Fitting a helical minibinder to a plant glutaredoxin domain

A binder for this site must cover exposed hydrophobic side chains while accommodating the charged and polar groups among them. The target is a glutaredoxin domain-containing protein from Pentapetalae, and the site is mostly helical. These structures and effects are computational, with each outcome decided by a prediction and none by an assay.

Target sequence: MASSVAINSEPPTSSSSSKAVKELENPYEMVRQMASSNAVVLFSMSGCCMCTVAKRLLFGLGVGPTIIEVDHHSSGPDIQAVLFQISSDGQQPVPAIFVGGKFLGGIETLMACHINGTLVPLLKDAGALWL

Starting binder, 94 residues: DEEEKWRQRLFLELLVDAIKAFLESEGKEDLVKELERELKKAGSPEEMIKAFRKIIKSIEDPEARRFLRRMLRSLIARRKARDLVEDIRALSID

The two are predicted to dock like this:
Amino acid sequence: MASSVAINSEPPTSSSSSKAVKELENPYEMVRQMASSNAVVLFSMSGCCMCTVAKRLLFGLGVGPTIIEVDHHSSGPDIQAVLFQISSDGQQPVPAIFVGGKFLGGIETLMACHINGTLVPLLKDAGALWL
Amino acid sequence: DEEEKWRQRLFLELLVDAIKAFLESEGKEDLVKELERELKKAGSPEEMIKAFRKIIKSIEDPEARRFLRRMLRSLIARRKARDLVEDIRALSID
């Protein structure tokens, strides 16, 4: 088991793979695990103006999200493909905000939740923000 | 309501930051300076809203313009005119 994890490539010939290899074969499961890694997770790309706005909003509320820079991530293309599929418009996969492991939305949803007063309660329910 | 005022001030800060970021991504740093100057000079909510509308119109990306116009409409709909002037002045102090 440990030596098979150390192999330098994951060949497609792994038909009865170990649990570790199986996790690498499913980009949806990988994104789901990343999204569940903290109370708030933000998928971002460098140079994205909307991602900067999302970061500033969350920091301004006192939230410290886990930020995943998709363009610097070794699995970036797979992550991006999944984010495209869950985006309703399919045009901008980032920013993608997850709260309590559940997809909240992109920048427009985040800003709408902020101004209508529902965002802070959602963050508190997820344990991302305390009084 | 102090919480409502705080949400609105943060929203205003984010609108200004978003406009600057889009202008910079289009190489329009001169318009960033123009926005800052116009907001500093504006003596009324009407002048501030005009400055926002003018600058947003200059952004070439149509999705960015649509998003920013929606933010501006949300800002206007939720606040008193006097509060907007006070919040803009607060941005200029830092």

On binder helix 1, Trp6, Leu10, Phe11 and Leu14 cover the target's Leu57, Leu61, Met111, His114 and Ile115, while Asp17 pairs with target Arg56. On helix 4, Phe67 touches target Met50 and Ile107, and Arg66 and Arg70 pair with target Glu108. Every replacement is in the binder, and each variant is compared with the working design, the best so far.

The first variant, Q8V with F67R, is expected to reduce affinity. Position 8 only grazes target Ile115 either way, but Arg67 gives up the ring's contacts with target Met50 and Ile107. The binder shifts, and its Phe22 and Arg70 lose their partners. A charge probably suits this nonpolar patch poorly, though neither replacement is tested alone.

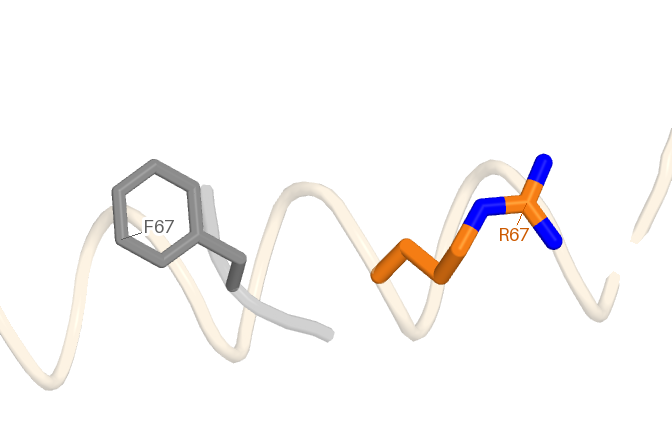
F67R is shown with the old binder laid onto the new pose, old side chain gray and new orange; target residues, blue in these close-ups, are too distant to be drawn. Here and below, any dashes link polar atoms that lie close in one sampled model; the discussion ignores those that don't recur across predictions.

Combining W6L and R7S is expected to reduce affinity sharply. Trp6 had rested on target Leu61, and Arg7 on target His114 and Gly117. With both shortened, the model finds no reliable placement for the binder, so this end of helix 1 may be an anchor.

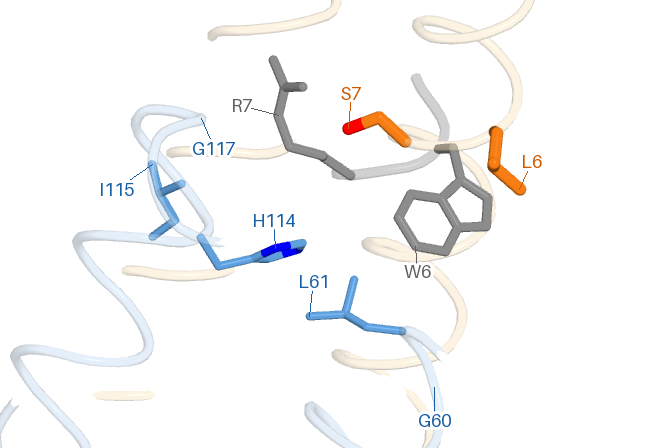
W6L and R7S are shown with target Gly60, Leu61, His114, Ile115 and Gly117.

A large drop in affinity is expected from F11E with F67Y, and the binding position becomes uncertain. One replacement puts a carboxylate where a ring covered target Met111, His114 and Ile115; the other adds a hydroxyl near target Met50 and Ile107. Either could be costly to bury.

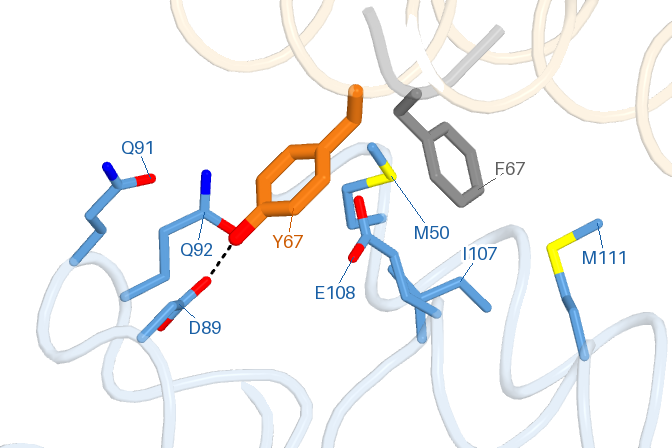
F67Y is shown with target residues including Met50, Ile107 and Glu108.

F67M alone is expected to reduce affinity. Met67 still reaches target Met50 and Ile107 and adds Glu108, so lost partners do not explain the result. A flat, rigid ring may fill this space better than a flexible chain.

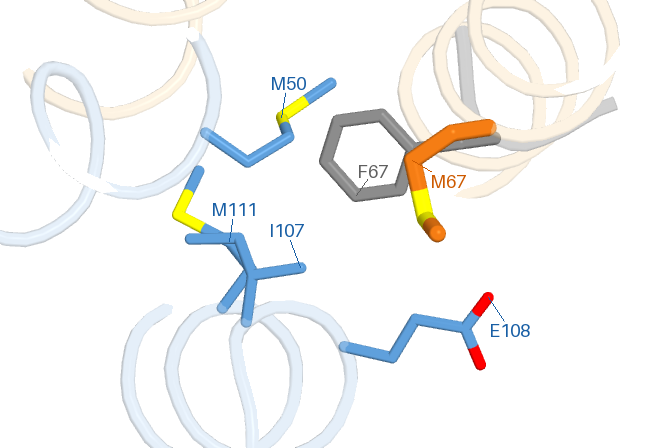
F67M is shown with target Met50, Ile107, Glu108 and Met111.

Together, M71S and R78V are expected to enhance affinity, and both enter the working design. On helix 4, Met71 had only brushed target Met111, and Ser71 makes no lasting contact. Val78 stays against target Ile115 but lacks the arginine's hydrogen bond to its backbone. A compact nonpolar group may suit that spot, although the credit cannot be divided.

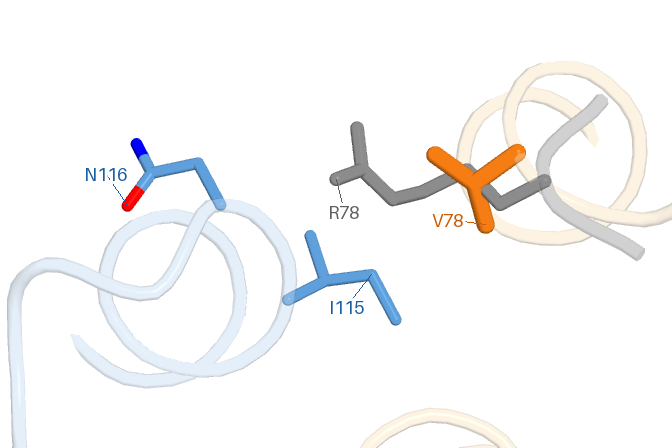
R78V is shown with target Ile115 and Asn116.

E63R is expected to enhance affinity and is carried forward. On helix 4, Glu63 scarcely reached target Met50 and Gln91. Arg63 forms a salt bridge with target Asp89 and both hydrogen bonds to and lies against Gln92. Removing a negative charge near Asp89 may matter as much as these new bonds.

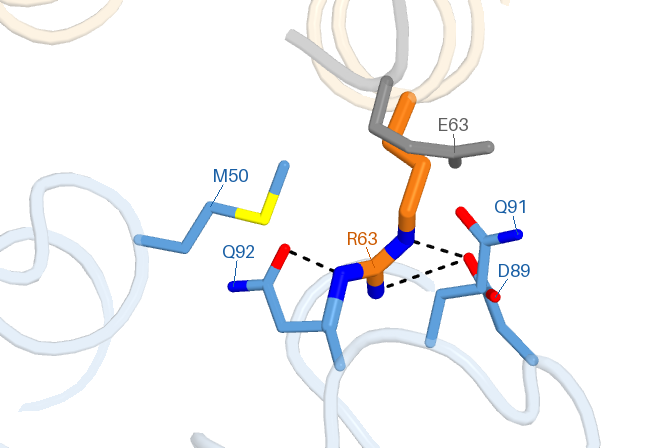
E63R is shown with target Met50, Asp89, Gln91 and Gln92.

For R7L with R70H, the expectation is much lower affinity. Leu7 keeps the hydrogen bond from its own backbone to target His114, but loses the bond to that residue's backbone and trades Gly117 for Val120. His70 drops the salt bridge to target Glu108, and binder Arg66 loses its bridge too. Either set of polar losses could be responsible.

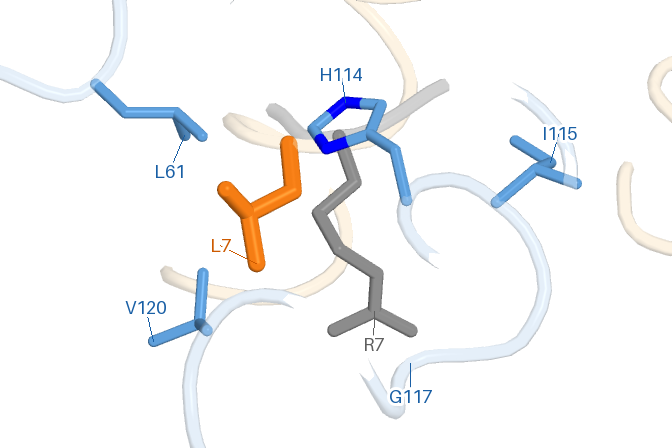
R7L is shown with target Leu61, His114, Ile115, Gly117 and Val120.

S71R is expected to reduce affinity greatly. Unlike serine, arginine reaches target Glu108 and Met111, yet it forms no salt bridge. Meanwhile binder Leu14 loses target Met111, and Arg63 loses its hydrogen bond to target Gln92. The long, charged chain seems to disturb its neighbors' fit.

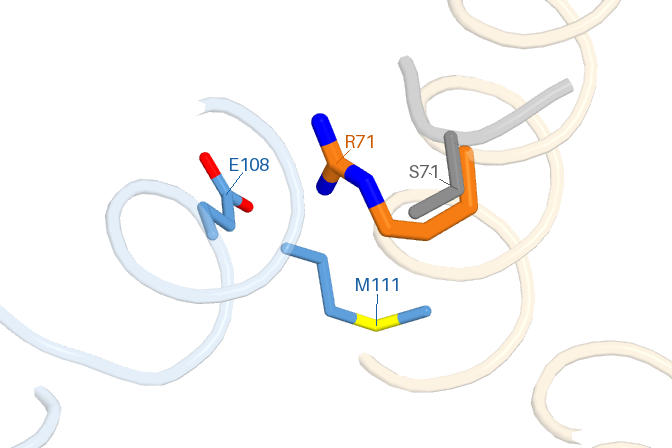
S71R is shown with target Glu108 and Met111.

With A21I, affinity is expected to rise, and the working design takes the replacement. On helix 1, Ala21 touched only target Cys49. Ile21 also reaches Thr52, and binder Ala18 settles against target Val53. The added hydrocarbon plausibly fills spare room, outweighing the loss of Arg63's hydrogen bond to target Gln92.

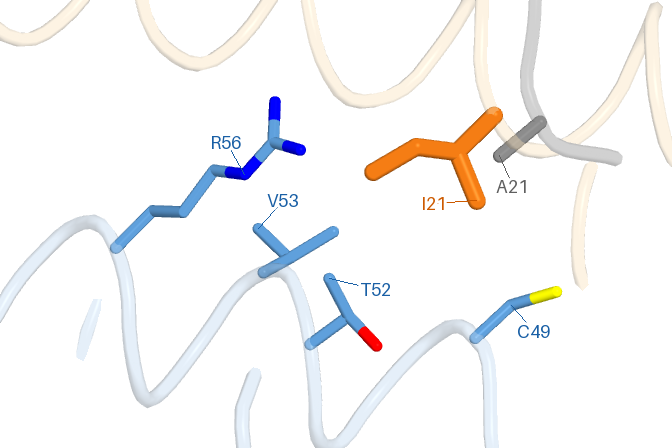
A21I is shown with target Cys49, Thr52, Val53 and Arg56.

F11S with L15M leaves expected affinity about the same and is not kept. Ser11 exchanges the ring's packing for a hydrogen bond to target His114, while Met15 just grazes target Met111, where leucine had no stable contact. Binder residues 63, 67 and 71 gain packing, which may compensate.

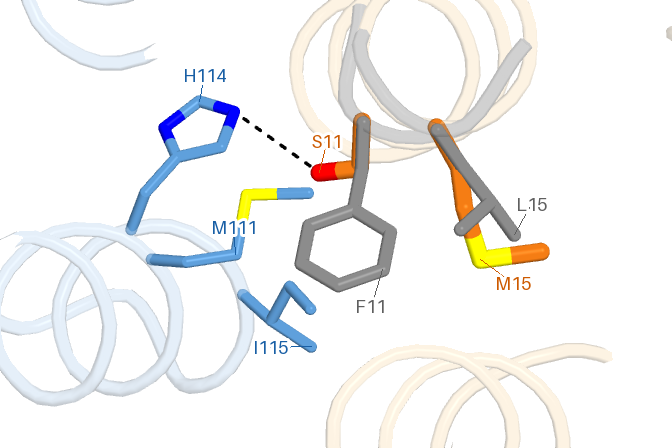
F11S and L15M are shown with target Met111, His114 and Ile115.

L14V is expected to enhance affinity and joins the working design. Valine keeps target Leu57 and Met111 but releases Arg56, and binder Phe67 gains target Val53. A shorter side chain in the middle of helix 1 may let the surrounding surfaces sit closer.

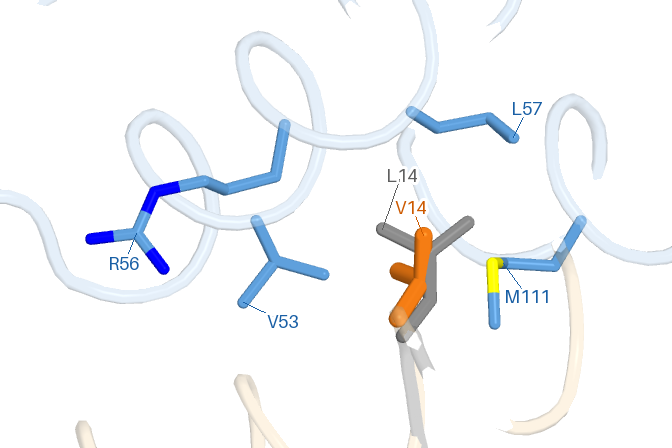
L14V is shown with target Val53, Arg56, Leu57 and Met111.

Little change in affinity is expected from V78A, so valine stays. Alanine still touches target Ile115, and binder Gln8 now does too. A methyl group appears sufficient here.

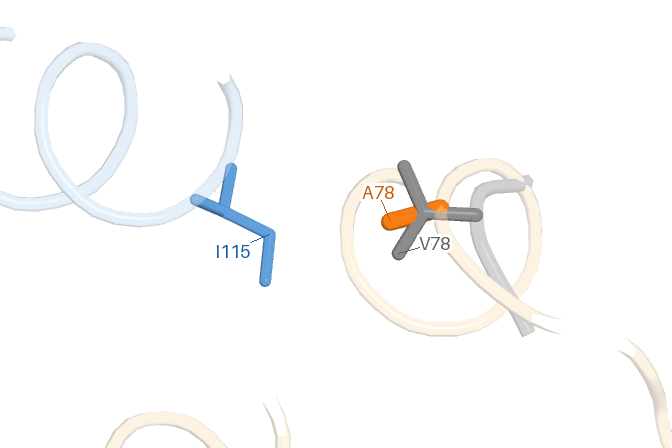
V78A is shown with target Ile115.

The pair W6A and A18L is expected to reduce affinity steeply. Ala6 no longer holds target Leu61. Leu18 adds target Met50 and Met111 to Val53, but binder Leu10, Ile21 and Phe22 lose target His114, Thr52 and Cys49, respectively. The missing ring, crowding at position 18, or both may unsettle the helix.

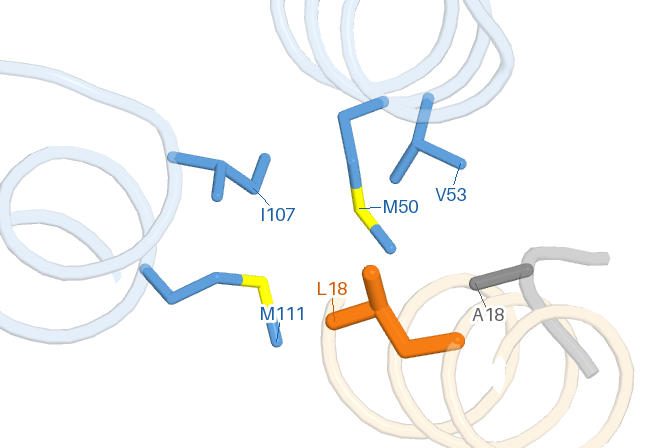
A18L is shown with target Met50, Val53, Ile107 and Met111.

F11Y makes no appreciable difference to expected affinity and is set aside. Tyrosine covers target Met111, His114 and Ile115 as phenylalanine does, so the hydroxyl seems tolerated.

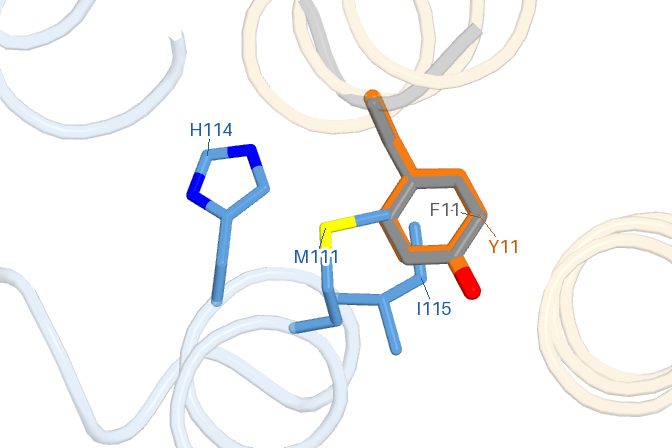
F11Y is shown with target Met111, His114 and Ile115.

F11N is expected to reduce affinity. Asn11 hydrogen bonds to target His114 and keeps Ile115, but leaves Met111. Binder Arg7 loses its backbone bond to target His114 and its contact with Gly117, and Leu10 loses His114. Since the serine variant held level, these neighboring losses may matter more than polarity itself.

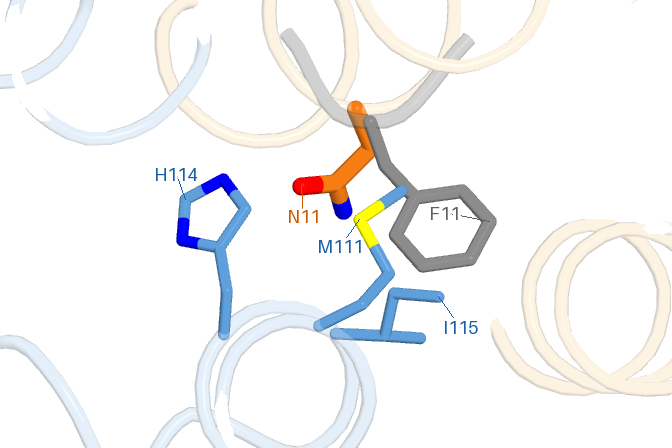
F11N is shown with target Met111, His114 and Ile115.

With R63M, expected affinity holds roughly steady, and arginine is retained. By now Arg63 only rests against target Gln92, while methionine skims Met50, Gln91 and Gln92. A positive charge therefore seems unnecessary in this design, consistent with the earlier gain coming partly from removing glutamate.

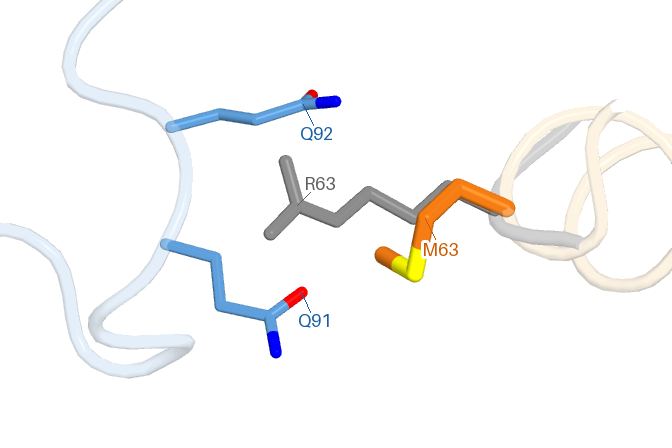
R63M is shown with target Gln91 and Gln92.

The best design carries L14V, A21I, E63R, M71S and R78V. It is expected to have much higher affinity than the starting binder, and its modelled interface is well defined.

Final sequence: DEEEKWRQRLFLEVLVDAIKIFLESEGKEDLVKELERELKKAGSPEEMIKAFRKIIKSIEDPRARRFLRRSLRSLIAVRKARDLVEDIRALSID

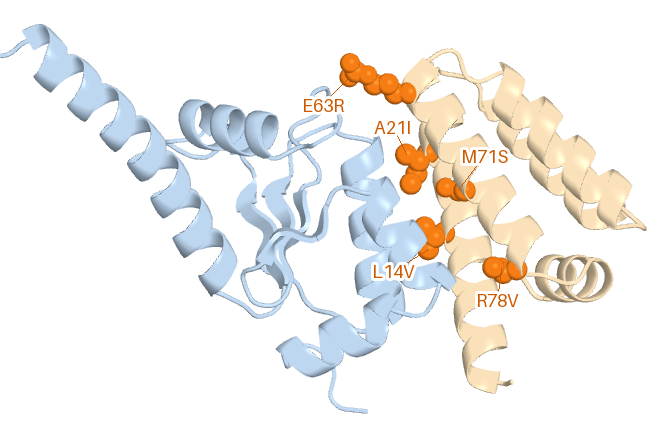
The final complex is shown with the target pale blue, the binder pale orange and side chains that differ from the start as orange spheres.

The predictions favor a largely nonpolar face on binder helix 1: Leu10 against target Leu57 and Leu61, a compact Val14 against Leu57 and Met111, and Ile21 and Phe22 around Cys49. Binder Asp17 supplies a salt bridge to target Arg56. Position 11 accepts either phenylalanine or tyrosine over target Met111, His114 and Ile115. Trp6, Arg7 and Ala18 are best retained, though the evidence comes only from paired replacements.

On helix 4, the predictions favor phenylalanine at 67, spanning target Met50, Val53, Ile107 and Met111, and a small nonpolar residue at 78 against Ile115. Position 63 appears to prefer arginine or methionine to an acid. They disfavor methionine at 67, arginine at 71 and asparagine at 11, and, less certainly, charges at 11 or 67. Throughout, they caution against gaining a new contact at the expense of those that neighboring residues already make.